# Shaping a nanobody against a citrus leucine-rich repeat protein

Our target was a leucine-rich repeat-containing N-terminal plant-type domain-containing protein from Citrus unshiu, or possibly one domain of it. The site lay toward the C-terminal end of the sequence, across strand, loop and helical segments.

Here is the target: MSSILDIRLTNNRLSGELPKNICNYLPYLKALFLDKNMLHGKIPSALSKCKQLQQLNLQFNNLSGAIPKEIGNLTMLKGIYLEYNKLHSEIPHEIANLRI

And here is the starting nanobody, 126 residues long: QVQLQESGGGLVMTGGSLRLSCAVSGRTFSRYAMAWFRQAPGKEREFVSGMSPTGSFTYSADSVKDRFTISRDKTKNTVYLQMNSLKPEDTAVYYCAAAKSEGGIFSVGEDDFDYWGQGTQVTVSS

Numbering is sequential along each chain, with no antibody scheme applied. Every structure and outcome you will meet was computed, and none was measured at the bench. We began with a binder that could not be placed on the target with confidence.

## 1. F57G+Y59S+F106Y

Predicted binding strength for F57G+Y59S+F106Y was lower than for the incumbent, our starting design. The binder lost aromatic rings from CDR2 and gained a hydroxyl in CDR3. Neither design had a reliable pose, so contacts could not explain the drop.

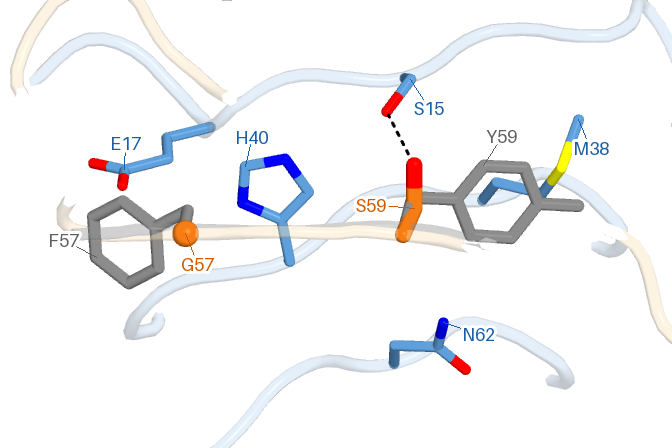
F57G and Y59S near target M38, H40 and N62, with the old binder laid onto the new pose, old side chains gray, new ones orange and target residues blue. The close-ups each come from a single predicted structure, whose polar contacts are dashed; the text follows the consensus of the predictions, so the two can differ.

## 2. F57L

Once F57L was introduced, the binder was predicted to be neither tighter nor weaker. The CDR2 leucine did settle against target E83, S89 and I91, but a definite placement brought no clear advantage, and the starting design stayed.

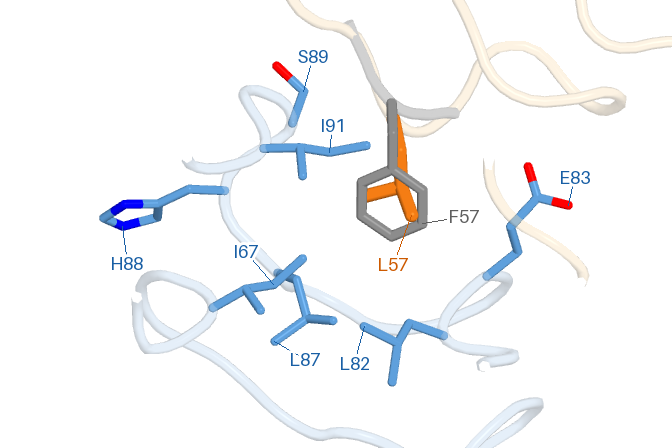
F57L among target L82, E83, S89 and I91.

## 3. F57I+T58A+G104L

F57I+T58A+G104L produced looser predicted binding than the incumbent. The CDR2 side chains shrank, and a flexible CDR3 glycine became leucine. With no dependable pose before or after, the cause remained open.

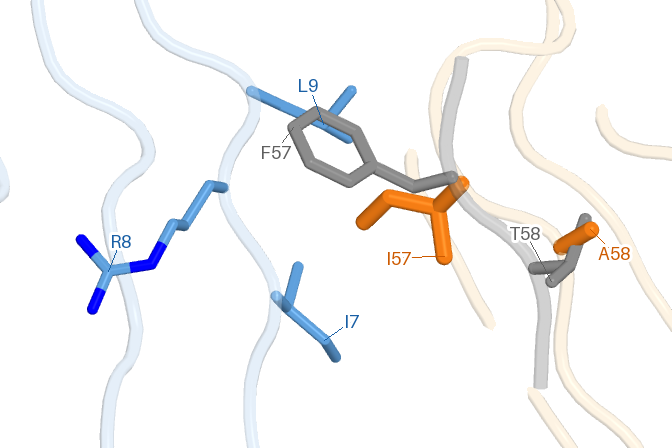
F57I and T58A near target I7, R8 and L9, with the old binder laid onto the new pose.

## 4. S52K+T54S

Judged against the incumbent, the S52K+T54S mutant had a looser modelled hold. CDR2 gained a long, charged side chain and lost a methyl group nearby. Again, there were no trustworthy contacts to interpret.

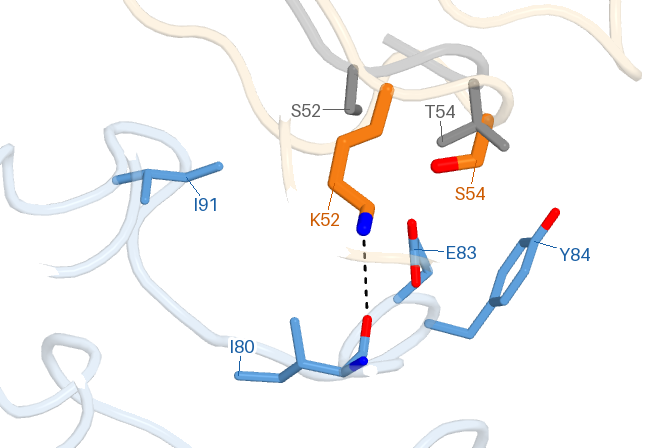
S52K and T54S with target I80, E83, Y84 and I91.

## 5. Y59L+I105K+D112T

Computed binding strength for Y59L+I105K+D112T was higher than for the starting design, and this mutant became the incumbent. Now we had an interface to read. In CDR2, L59 rested on a largely hydrophobic patch formed by target I91, H93, I95 and A96. In CDR3, K105 hydrogen-bonded to the backbone of target K78 and lay against Y81, while binder T112 touched target I100.

Each made chemical sense: leucine suits a greasy surface, lysine can reach a backbone carbonyl, and threonine is easier than aspartate to bury beside isoleucine. Since they arrived together, none could take the credit alone.

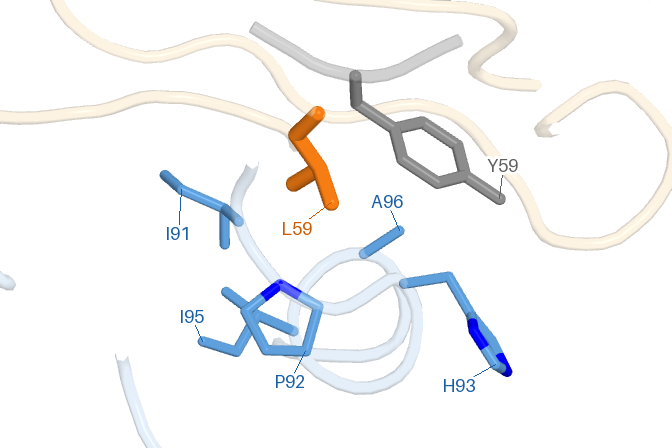
Y59L beside target I91, H93, I95 and A96.

## 6. S52K

With S52K introduced, the nanobody became a far weaker binder in the prediction. Its S52 had hydrogen-bonded to target E83, and with lysine the pose became uncertain. You might expect lysine to welcome a glutamate, but this spot probably had room only for a short side chain.

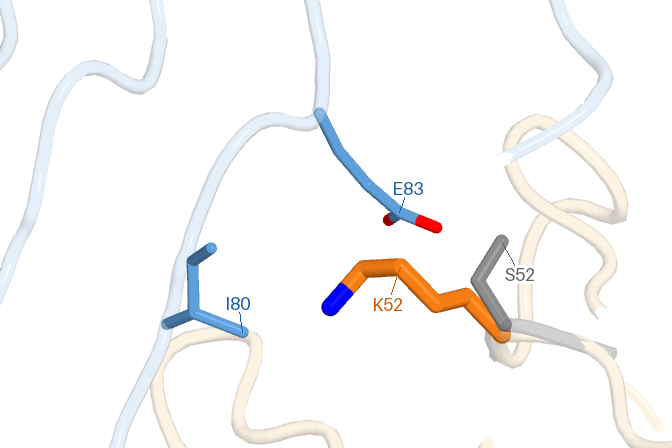
S52K near target I80 and E83, with the mutant laid onto the earlier pose.

## 7. A33L

Compared with the incumbent, A33L gave looser computed binding. This CDR1 alanine had made no steady contact with the target, yet the mutant lost its defined placement. Contacts did not explain that, though leucine may have crowded the binder's own loops.

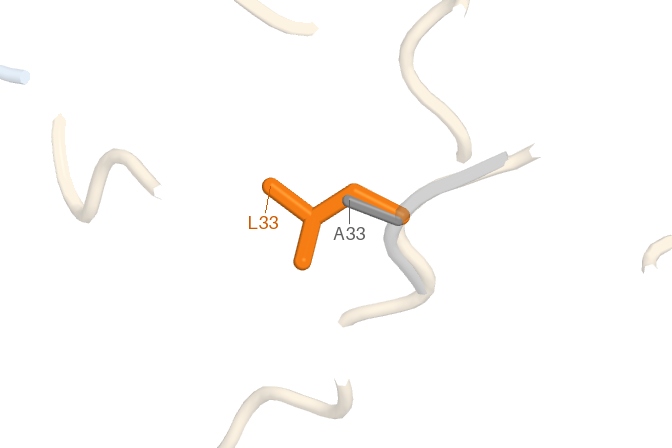
A33L laid onto the earlier pose, with no target residue close enough to draw.

## 8. T54K+G103Y

The predicted hold of T54K+G103Y was much looser than the incumbent's. Binder T54 had hydrogen-bonded to target E83 through both backbone and side chain, and had touched Y84. The backbone of binder G103 had bonded to target Q59. No reliable pose survived, and either losing the hydroxyl or enlarging the glycine could have been responsible.

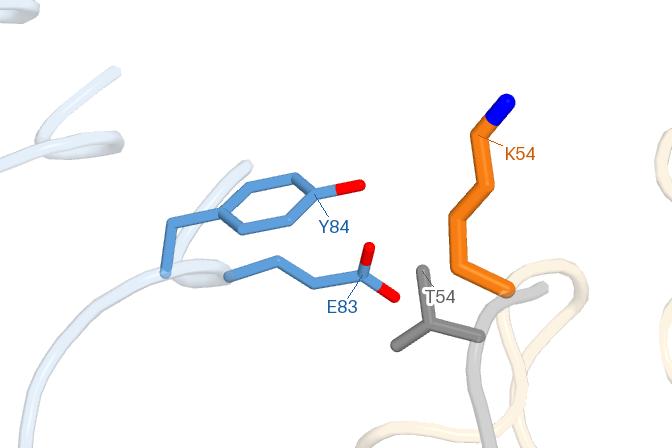
T54K with target E83 and Y84.

## 9. K105I+T112P

Modelled affinity for K105I+T112P fell far below the incumbent's, and the placement became doubtful. Restoring isoleucine removed the amine that had bonded to the backbone of target K78. Proline replaced the threonine beside target I100 and may also have distorted CDR3. The effects could not be separated.

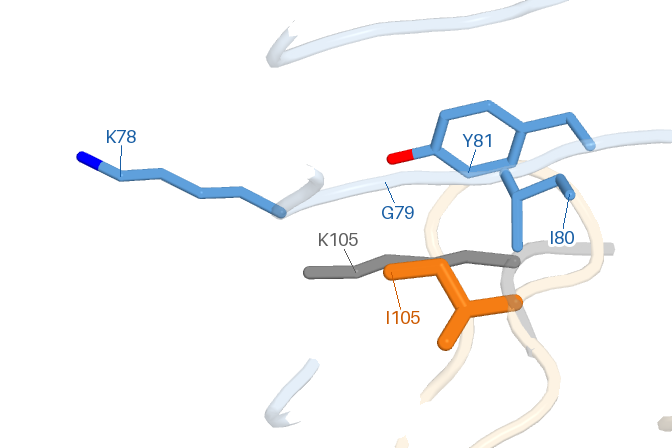
K105I beside target K78, G79, I80 and Y81.

## 10. L59A

Once L59A went in, the binder was predicted to be far weaker. The leucine had covered target I91, H93, I95 and A96, whereas the alanine mutant had no settled pose. This mutation stood alone, so it showed that the side chain mattered, most likely because alanine was too short to cover that patch.

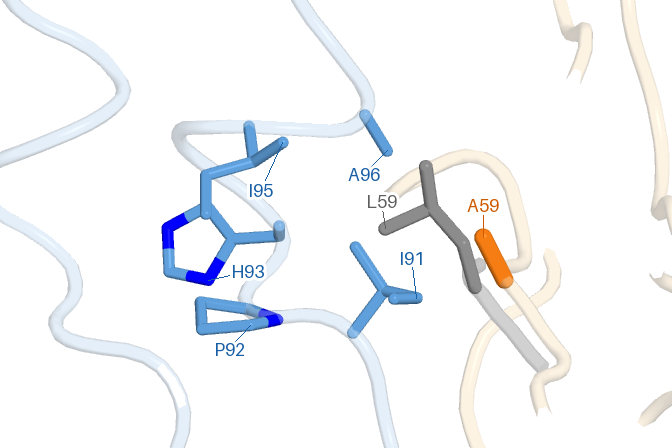
L59A with target I91, H93, I95 and A96.

## 11. T54S+F57L

T54S+F57L produced tighter predicted binding, and both mutations were carried forward. Binder S54 kept the hydrogen bonds to target E83 but gave up threonine's packing against E83 and Y84, while binder S52 now nestled against E83. Binder L57 retained target L82, E83, S89 and I91, letting go of I67 and L87.

Perhaps the smaller side chains let CDR2 seat more comfortably. Notice that F57L alone had made little difference in the starting design, so the gain could have come from T54S, the pairing or the changed background.

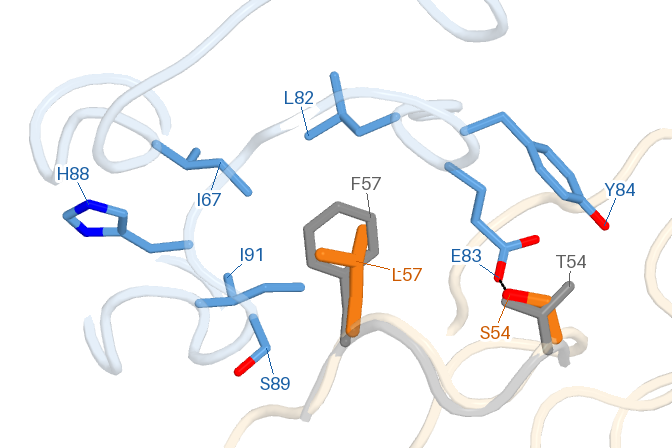
T54S and F57L among target L82, E83, Y84, S89 and I91.

## 12. F106M

Judged against the incumbent, F106M had a far firmer computed hold, and it took over. Like phenylalanine, methionine made a backbone hydrogen bond with target I80 and touched I91, but it also packed against I80. The bond from binder K105 to the target K78 backbone reappeared as well. A flexible hydrophobic chain plausibly fitted between these isoleucines better than a rigid ring.

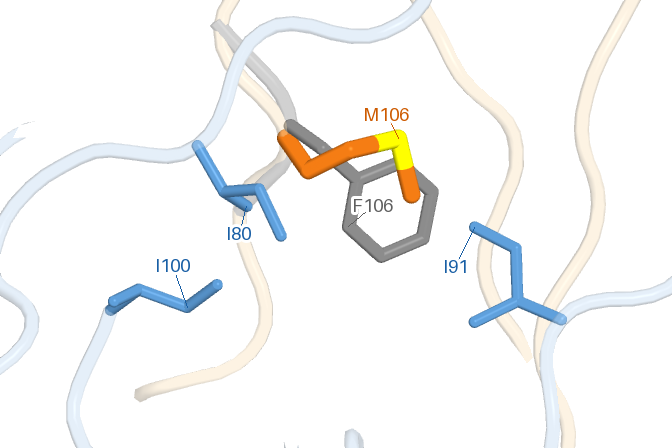
F106M with target I80, I91 and I100.

## 13. T58W+M106V

Predicted binding strength for T58W+M106V was higher again, making it the incumbent. Binder W58 preserved the backbone pairing with target S89 and I91, added a hydrogen bond to S89, and lay across S89 and E90. Binder V106 kept its backbone bond to target I80 and its contact with I91, trading packing on I80 for I100. Meanwhile, binder L59 lost touch with target H93. The tryptophan's broad surface was a tempting explanation, but neither mutation was tested alone.

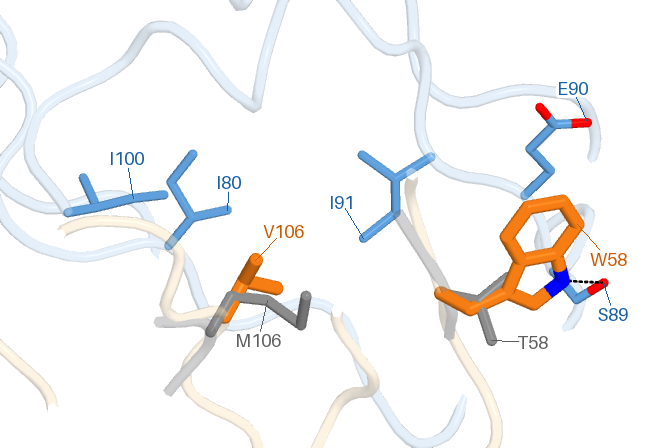
T58W and M106V with target I80, S89, E90, I91 and I100.

## 14. W58T+V108I

With W58T+V108I, the nanobody became a much weaker binder by prediction. T58 kept the backbone pairing but lost tryptophan's side-chain contacts with target S89 and E90. In CDR3, I108 retained target A96 and I100 and reached I95, while binder T112 parted from I100. This supported a role for tryptophan, although the larger residue at 108 may also have disturbed its loop.

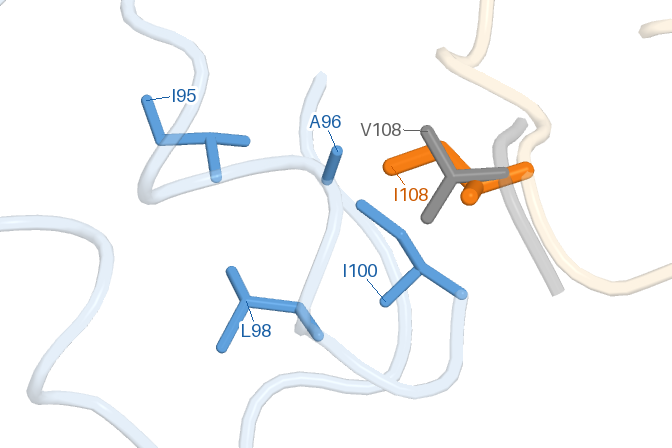
V108I near target I95, A96, L98 and I100.

## 15. G104W+K105T

G104W+K105T gave far looser modelled binding than the incumbent, and the pose shifted. Binder G104 had only grazed target Q59 and the stretch from I80 to E83, whereas tryptophan lay against L98 and R99. Binder position 105 exchanged packing on target Y81 for a hydrogen bond to the I80 backbone.

New contacts appeared, including a salt bridge from binder K65 to target E90. However, binder F47 left target A96, and binder S56 and W58 lost their side-chain bonds to target E83 and S89, respectively. The added bulk may have levered the nanobody out of position.

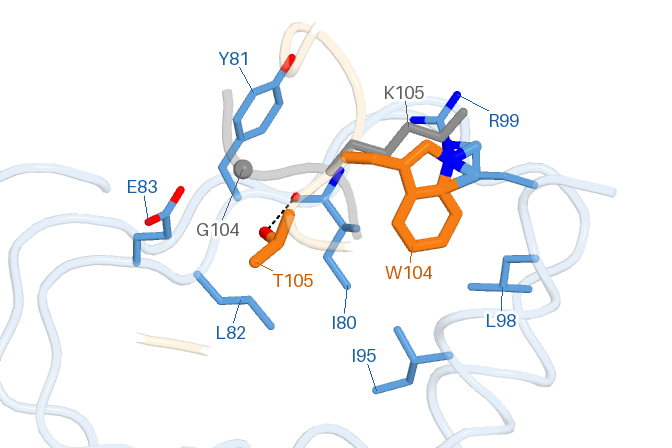
G104W and K105T near target I80, Y81, L98 and R99, with the old binder laid onto the new pose.

## 16. S56R+L59P+E102D

The expected hold of S56R+L59P+E102D was far looser than the incumbent's, with no convincing pose. Binder S56 had bonded to target E83, binder L59 had covered target I91, I95 and A96, and binder E102 had merely brushed target Y81. Given L59A, proline was a natural suspect, though arginine could also have crowded E83.

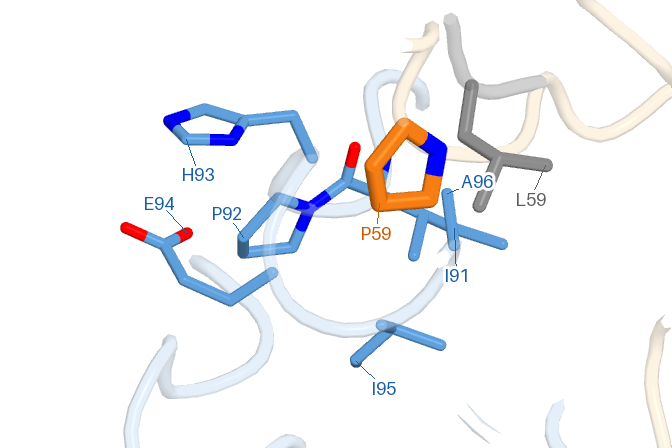
L59P near target I91, H93, I95 and A96, with the mutant laid onto the earlier pose.

## What this target wants from a binder

The best design was mutant 13, carrying T54S+F57L+T58W+Y59L+I105K+F106V+D112T relative to the start. It was predicted to bind far better than the starting design, with a confidently modelled interface.

Here is its sequence: QVQLQESGGGLVMTGGSLRLSCAVSGRTFSRYAMAWFRQAPGKEREFVSGMSPSGSLWLSADSVKDRFTISRDKTKNTVYLQMNSLKPEDTAVYYCAAAKSEGGKVSVGEDTFDYWGQGTQVTVSS

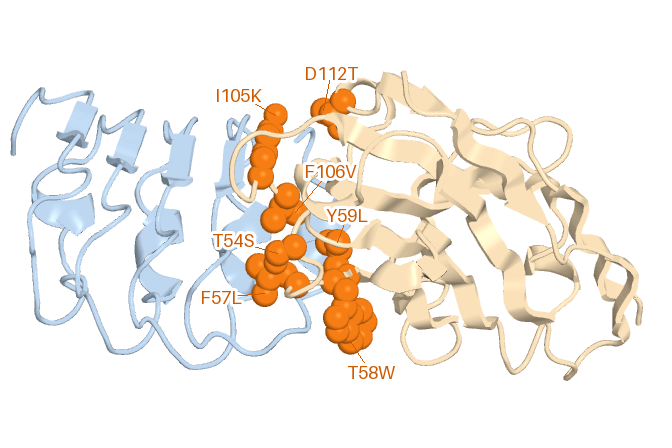
The whole final complex, with the target pale blue, the binder pale orange and side chains that differ from the start as orange spheres.

So what should you take away? Around target E83, the predictions favored small hydroxyl-bearing residues, with serines at binder positions 52, 54 and 56. On the hydrophobic surface around target I91, A96 and I100, they favored medium-sized aliphatic side chains: binder L57, L59, V108, and methionine or valine at 106. Backbone pairing through binder 58, 106, 108 and 109 tied the loops to the target. The favored designs also placed binder W58 over target S89 and E90, K105 on target Y81 and T112 on target I100, though none of these was isolated.

The predictions argued against lysine at 52, leucine at 33 and trimming L59 to alanine. With less certainty, because those mutations came in groups, they also disfavored long positive side chains at 54 and 56, bulk at glycines 103 and 104, and proline at 59 or 112.